Single replacements in a minibinder against an Ottowia HigA2-like protein

The target is a HigA2-like helix-turn-helix domain-containing protein from Ottowia.

Target sequence: MTKASSQEAMLPTDNIFATFGFPPDEAEELLAEADRRIGEEIALKEKLAGAVTSWMTERQLTHESAASQLGVDLSVISKVVRQHLNEFSIGDLFSMAFRTGKRFAIALH

Starting binder sequence: PSERDKDEYLDLLIQFAGHLRLAIKPNPKLAEIYAGISGEMPYEEMVEFLDDVMEAVPPNSMLAKVARRLKAKMQEMRRKMNQ

This is the structural model for those sequences.
């Protein structure tokens, strides 16, 4: 095993739950659950942001016009178009998508 | 702490882990902070880690929001243990 630096020893492949002291089998299960949850969150955010960008394309809106119509800052539209969604909650994106008039459904388990 | 408290704590920890894993790849400061922790963190070290994470990301980011909620829950549970 080679460790080039302490930074590389703590790469995303490390199990943070093992770092927090959970037993190995439990840590693995928790990490899988965390990955499933964040993956679903990302997918939903992308779908909601996609509704906004599709609406802009269909209506041939500039970023400025879209921002005005949705009641958000121009920087918000820029982030949505670029899929830079880390600062947005699901609720934020849902509100924006709802204001476009597009219809969508959310499936829950 | 009640069973509900423990369930809520675990839920927040799972959320925190997911957002940290998403944010750490593009953020060398987060990678450095994570590399500096050891296993089996006592309460005070976990609080310090969460504070460090919050300082390393925008305050309106989802990671910062979840970190604040996790910290608040930990503090609430600690206070209940002292009642």
């Amino acid at each position: 095993m080679t460790k080039a630096s302490s930074q590389e020893a703590m790469l995303p492949t490390d199990n943070i739950f093992a770092t927090f002291g959970f037993p190995p089998d439990e840590a693995e299960e928790l990490l899988a659950e965390a990955d499933r949850r964040i993956g679903e969150e990302i997918a939903l955010k992308e779908k909601l942001a996609g509704a906004v960008t599709s609406w802009m394309t269909e209506r041939q809106l500039t970023h400025e016009s879209a921002a005005s119509q949705l009641g958000v800052d121009l920087s918000v539209i820029s982030k949505v178009v670029r899929q830079h969604l880390n600062e947005f909650s699901i609720g934020d994106l849902f509100s924006m998508a709802f204001r476009t008039g597009k219809r969508f459904a959310i499936a829950l388990h | 702490p009640s069973e509900r408290d423990k369930d809520e704590y675990l839920d927040l920890l799972i959320q925190f882990a997911g957002h940290l894993r998403l944010a750490i790849k593009p953020n060398p400061k987060l990678a450095e902070i994570y590399a500096g922790i050891s296993g089996e963190m006592p309460y005070e070290e976990m609080v310090e880690f969460l504070d460090d994470v919050m300082e390393a990301v925008p305050p309106n980011s989802m990671l910062a929001k979840v970190a604040r909620r996790l910290k608040a829950k930990m503090q609430e549970m600690r206070r209940k243990m002292n009642q």

All structures and binding outcomes described here are computed predictions, not measurements.

The first mutant, A35E, shows no real departure in predicted affinity from the starting design, which serves as the baseline until a mutant improves on it. Position 35 lies in helix 2 of the binder, where neither alanine nor glutamate makes a lasting contact with the target. The added negative charge apparently finds no partner.

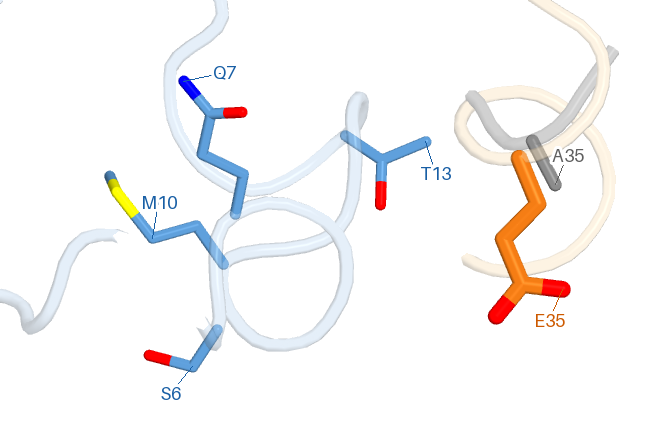
A35E near target S6, Q7, M10 and T13, with the old side chain in gray, the new one in orange and target residues in blue. Here and below, any dashes link polar atoms that lie close in one sampled model; the description keeps to bonds found in a majority of the models.

Taken on its own, A31G appears to be binding-neutral in the model. This position, also in binder helix 2, does not engage the target before or after the replacement. Glycine generally makes a helix less stable, but any such cost does not show here, and the baseline stays.

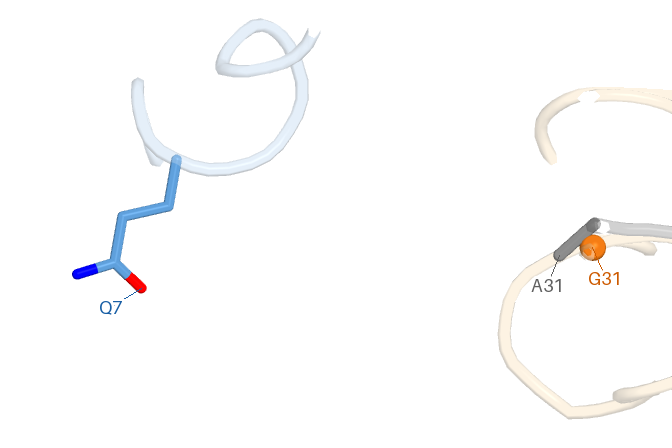
A31G shown with target Q7.

With G18A, predicted binding goes down. G18, in binder helix 1, only grazes target A34 and I38, whereas the added methyl group rests against both. Elsewhere, binder M62 loses its contact with target F88. The helix may approach the target so closely here that even alanine disturbs how the binder sits, and glycine is retained.

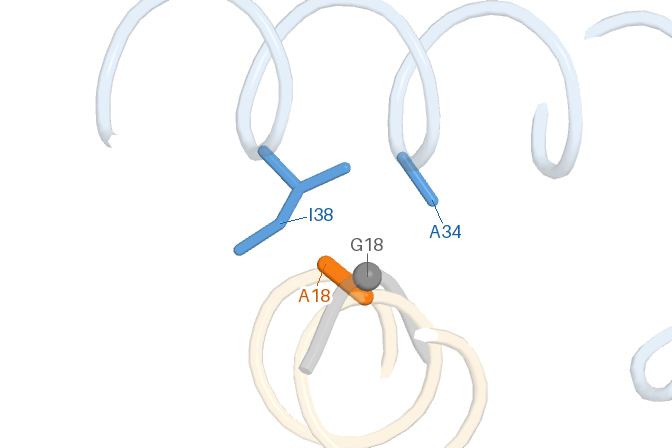
G18A beside target A34 and I38.

M46K is a probable improvement in modelled binding to the target. Methionine at this position in binder helix 3 lies against target F20. Lysine preserves that contact and adds a hydrogen bond to the F20 backbone, while binder M41 gains a main-chain hydrogen bond with target T19. Lysine plausibly suits the site because it offers both a hydrocarbon stem for the nonpolar side chain and a charged tip for the polar backbone. This mutant becomes the baseline.

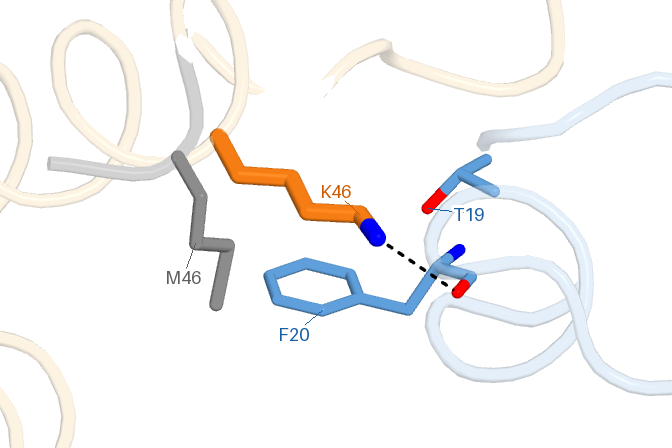
M46K beside target T19 and F20.

The change E40P leaves the binder's predicted hold neither tighter nor looser than that of the new baseline. E40, in a binder loop, rests on target G21, whereas proline only skims target A18, T19 and G21. Binder M41 gains packing against target T19, and binder L22 parts from target N86. The loop seems to tolerate a more rigid residue without profiting from it.

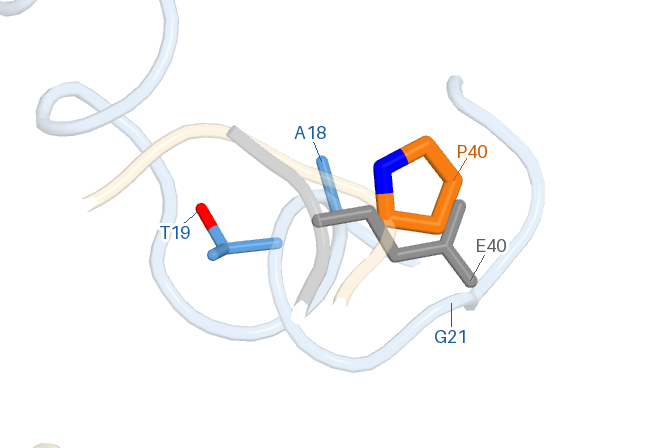
E40P with target A18, T19 and G21.

In predicted affinity, Y34Q is about level with the baseline. The tyrosine, in binder helix 2, lies against target T13 and I16 and hydrogen-bonds to the backbone of each. Glutamine exchanges these contacts for a hydrogen bond to the backbone of target D14, and binder L22 loses touch with target N86. The aromatic ring therefore seems dispensable despite its contacts.

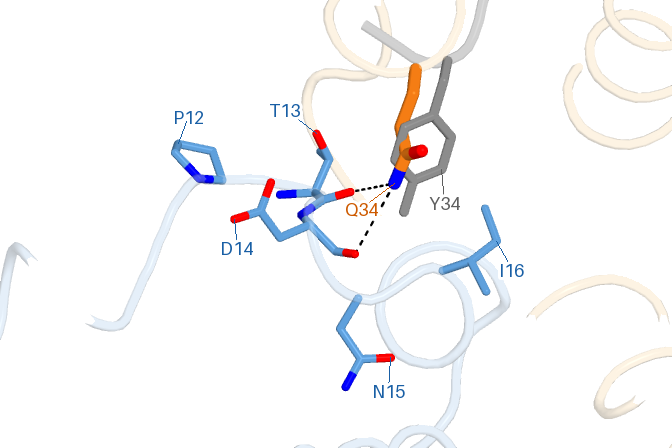
Y34Q alongside target residues P12 to I16.

Considered alone, A17V appears neutral for computed binding. A17, in binder helix 1, touches target F17, and valine extends this nonpolar contact to target I16 and A34. Meanwhile, binder Y34 loses its hydrogen bond to the target I16 backbone, and binder L22 its contact with target N86. The site evidently has room for a small branched residue, but the extra packing brings no net benefit.

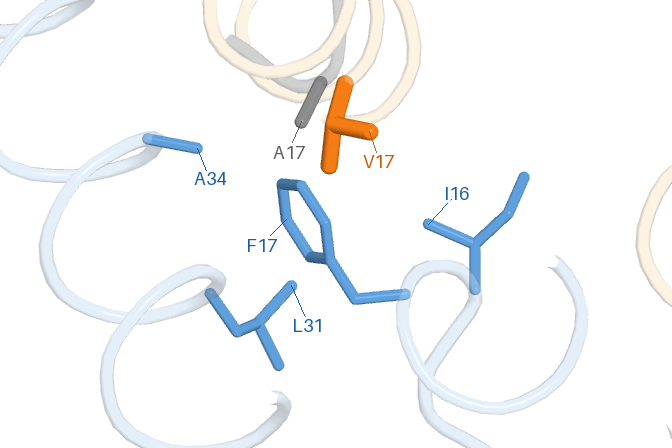
A17V among target I16, F17, L31 and A34.

For A17Y, at the same position, predicted binding falls below the baseline. Tyrosine reaches beyond target F17 to I16, L31, A34, D35 and I38, and hydrogen-bonds to D35, but the binder shifts on the target. Binder Y9 now meets target F20 and F22, while binder I14 leaves target L30 and A34 and binder D11 loses its salt bridge to target R37. Since valine is tolerated, the likely problem is bulk: the ring makes its contacts at the expense of its neighbors' fit.

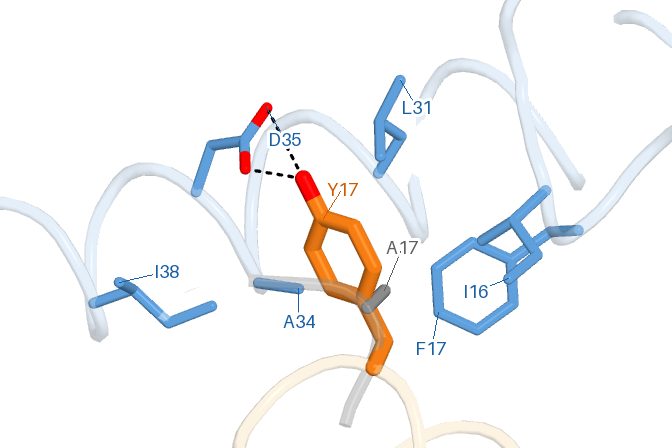
A17Y among target I16, F17, L31, A34, D35 and I38.

A35K is a probable wash for modelled binding. Like the alanine it replaces, lysine at this helix 2 position forms no persistent contact with the target, and the contact between binder L22 and target N86 lapses. With charges of both signs making little difference, position 35 seems to lie outside the working interface.

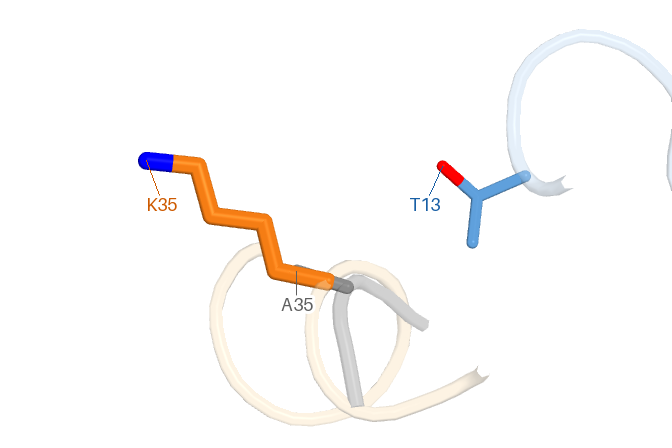
A35K shown with target T13.

Making the replacement M41I neither tightens nor loosens the predicted hold appreciably. This binder loop residue keeps its main-chain hydrogen bond with target T19, while its packing moves from target F20 to T19. Binder Y34 picks up target D14, and binder L22 releases target N86. A bond between backbones needs no particular side chain, which may explain why either hydrophobic residue serves.

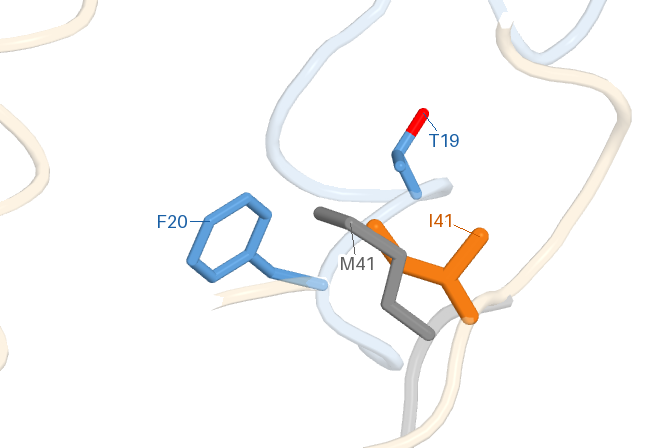
M41I beside target T19 and F20.

The affinity computed for K46R scarcely departs from the baseline. Arginine in binder helix 3 still lies against target F20 but lacks lysine's hydrogen bond to its backbone. That bond alone is thus unlikely to explain the advantage of lysine over methionine. A long, positively charged side chain may be what matters, perhaps because it complements the backbone carbonyls at the end of the target helix. K46 stays.

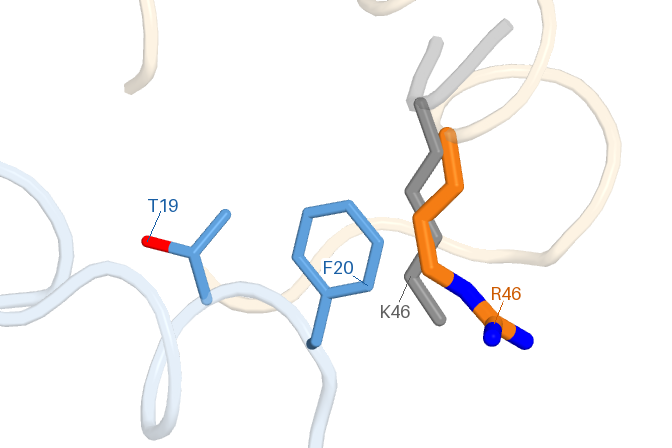
K46R beside target T19 and F20.

By itself, E40D appears neither to favor nor to disfavor predicted binding. Shortening this acidic residue in the binder loop turns its packing on target G21 into glancing contact with T19, F20 and G21, and binder Y34 gains a hydrogen bond to the backbone of target D14. Together with the proline result, this suggests that little depends on the side chain at position 40.

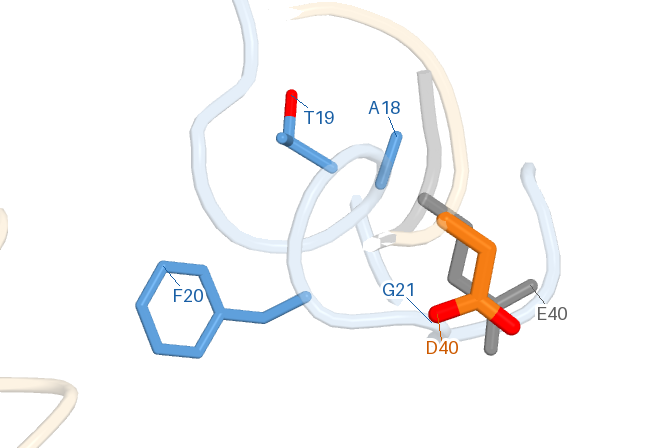
E40D with target A18, T19, F20 and G21.

With R21M, predicted binding stays about where it was. R21, in binder helix 1, leans on target L31 and forms a salt bridge with target D35, and methionine maintains neither interaction. Salt bridges open to solvent often contribute little, because both charges are already well served by water, and that may be the case here.

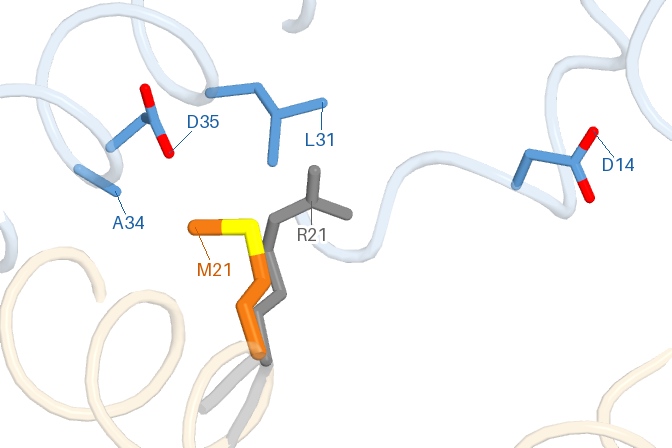
R21M near target D14, L31, A34 and D35.

M62H is a probable impairment of modelled binding. M62, in binder helix 4, sits against F88 and S89 in a target loop, whereas histidine finds no stable contact. Binder H19 also loses its hydrogen bond to target E41, although binder R21 adds packing on target D35. A flexible, nonpolar side chain presumably fits beside F88 better than a shorter, more polar ring. Methionine is retained.

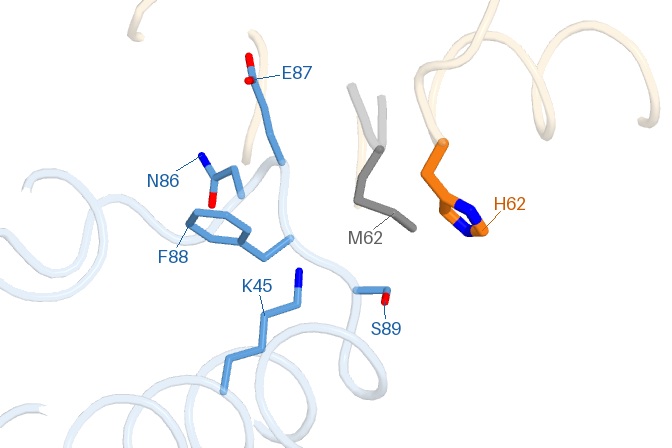
M62H near target K45, N86, E87, F88 and S89.

After the change D11T, the predicted hold on the target is neither tighter nor looser. Threonine in binder helix 1 gives up the aspartate's salt bridge to target R37 and makes no lasting contact of its own. Elsewhere, binder M62 and K65 gain hydrogen bonds to the backbones of target N86 and E87, respectively, and binder L22 leaves N86. Either the salt bridge is worth little or the new bonds offset its loss.

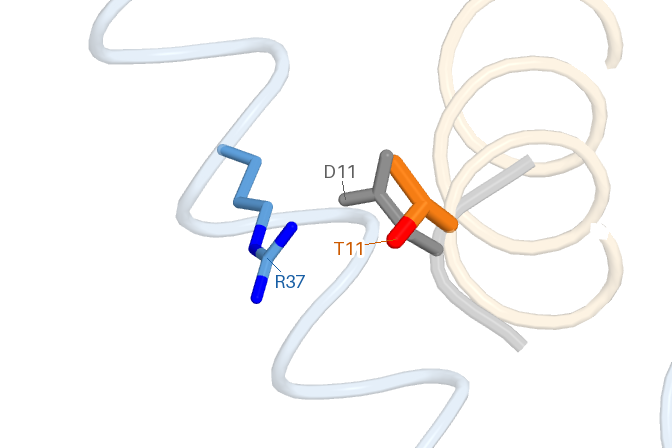
D11T shown with target R37.

Predicted affinity for Y34V remains close to the baseline. Valine in binder helix 2 loses the tyrosine's packing and hydrogen bonds with target T13 and I16, and unlike glutamine it puts nothing in their place. The contacts do not explain why this costs so little, but both replacements suggest that Y34 is less important than it looks.

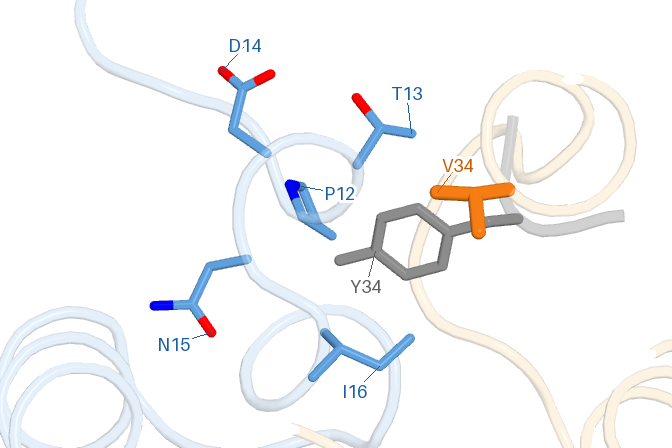
Y34V alongside target residues P12 to I16.

Taken on its own, I14D appears to disfavor binding strongly, with a prediction far below the baseline. I14, in binder helix 1, nestles among target F17, L30, E33, A34 and R37. Aspartate keeps only A34 and R37, adding a hydrogen bond to the backbone of the former and a salt bridge to the latter. Binder Y9 and R21 gain packing on target F22 and D35, respectively. These gains probably cannot repay the loss of hydrophobic packing and the cost of placing a charge in a largely nonpolar site.

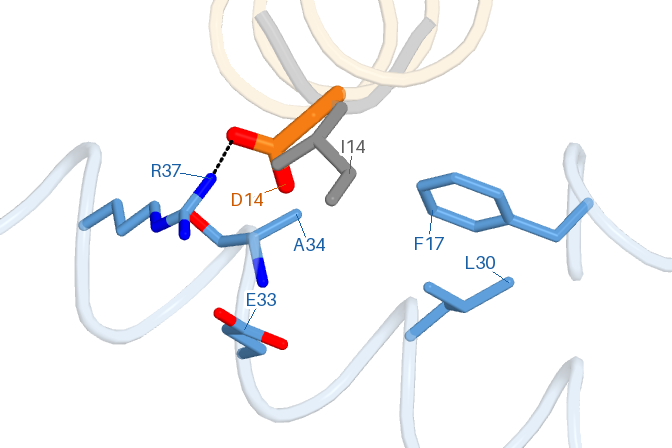
I14D among target F17, L30, E33, A34 and R37.

With S61D, predicted binding goes up. S61, in the loop before binder helix 4, has no regular partner on the target, whereas aspartate hydrogen-bonds to target N86. Binder M62 gains a main-chain hydrogen bond with N86, binder L22 moves off that residue, and binder Y34 gains contact with target D14. Those secondary changes also occur in neutral mutants, so the direct bond from D61, whose carboxylate is a good acceptor, is the likeliest source of the gain. M46K/S61D becomes the baseline.

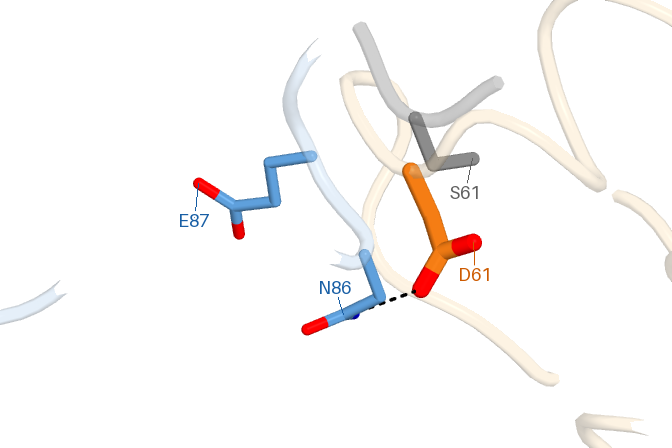
S61D beside target N86 and E87.

Against this baseline, I24L is a probable wash for predicted binding. Neither isomer engages the target from this position in binder helix 1, and the exchange preserves size and nonpolar character. Binder Y34 loses its packing on target T13 at no evident cost, consistent with the tolerance seen at position 34. The replacement is not carried forward.

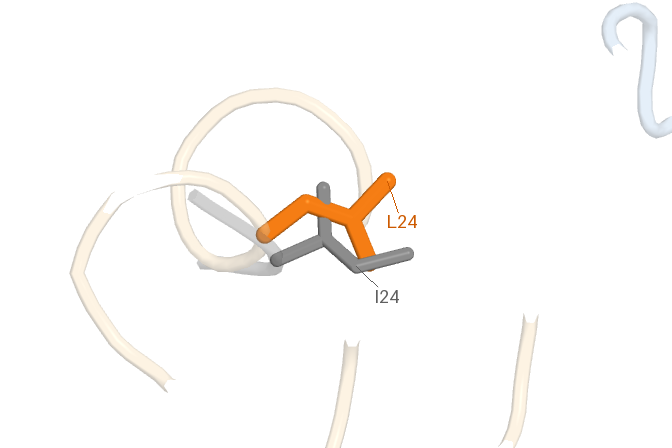
I24L, with no target residue close enough to be drawn.

The best design overall is M46K/S61D. It is predicted to bind far better than the starting design, and its interface is modelled with confidence.

Final binder sequence: PSERDKDEYLDLLIQFAGHLRLAIKPNPKLAEIYAGISGEMPYEEKVEFLDDVMEAVPPNDMLAKVARRLKAKMQEMRRKMNQ

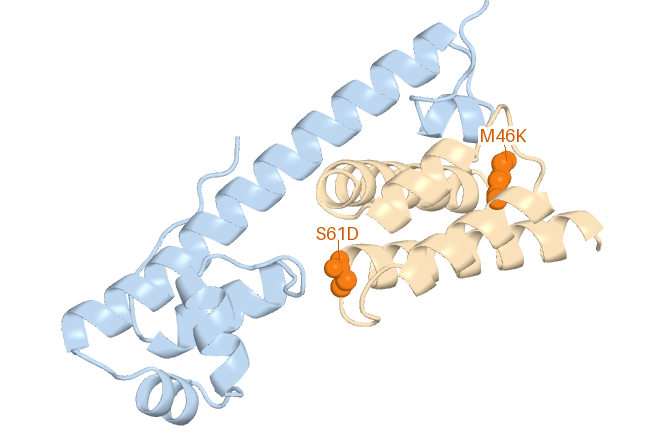
The final complex, with the target in pale blue, the binder in pale orange and the side chains introduced by M46K/S61D as orange spheres.

The predictions favor a binder whose helix 1 lays a closely fitting nonpolar face against target F17, F20, F22, L30 and A34. Binder L10, L13 and I14 supply much of that face, and position 14 appears to need a hydrophobic side chain, with aspartate there causing a large predicted loss. Nearby space seems limited, so glycine is preferred at binder position 18, and alanine or valine at 17. Away from this helix, the predictions favor lysine or arginine at binder position 46 beside target F20, aspartate at 61 to hydrogen-bond with target N86, and methionine at 62 against target F88 and S89.

Binder positions 11, 21, 24, 31, 34, 35, 40 and 41 tolerate the replacements tried, each made separately, even where a salt bridge or hydrogen bond is lost. The choices to avoid, according to the predictions, are a negative charge at 14, a bulky ring at 17, even an added methyl group at 18, and histidine at 62. New contacts appear to help against this target only when they leave the existing hydrophobic fit intact.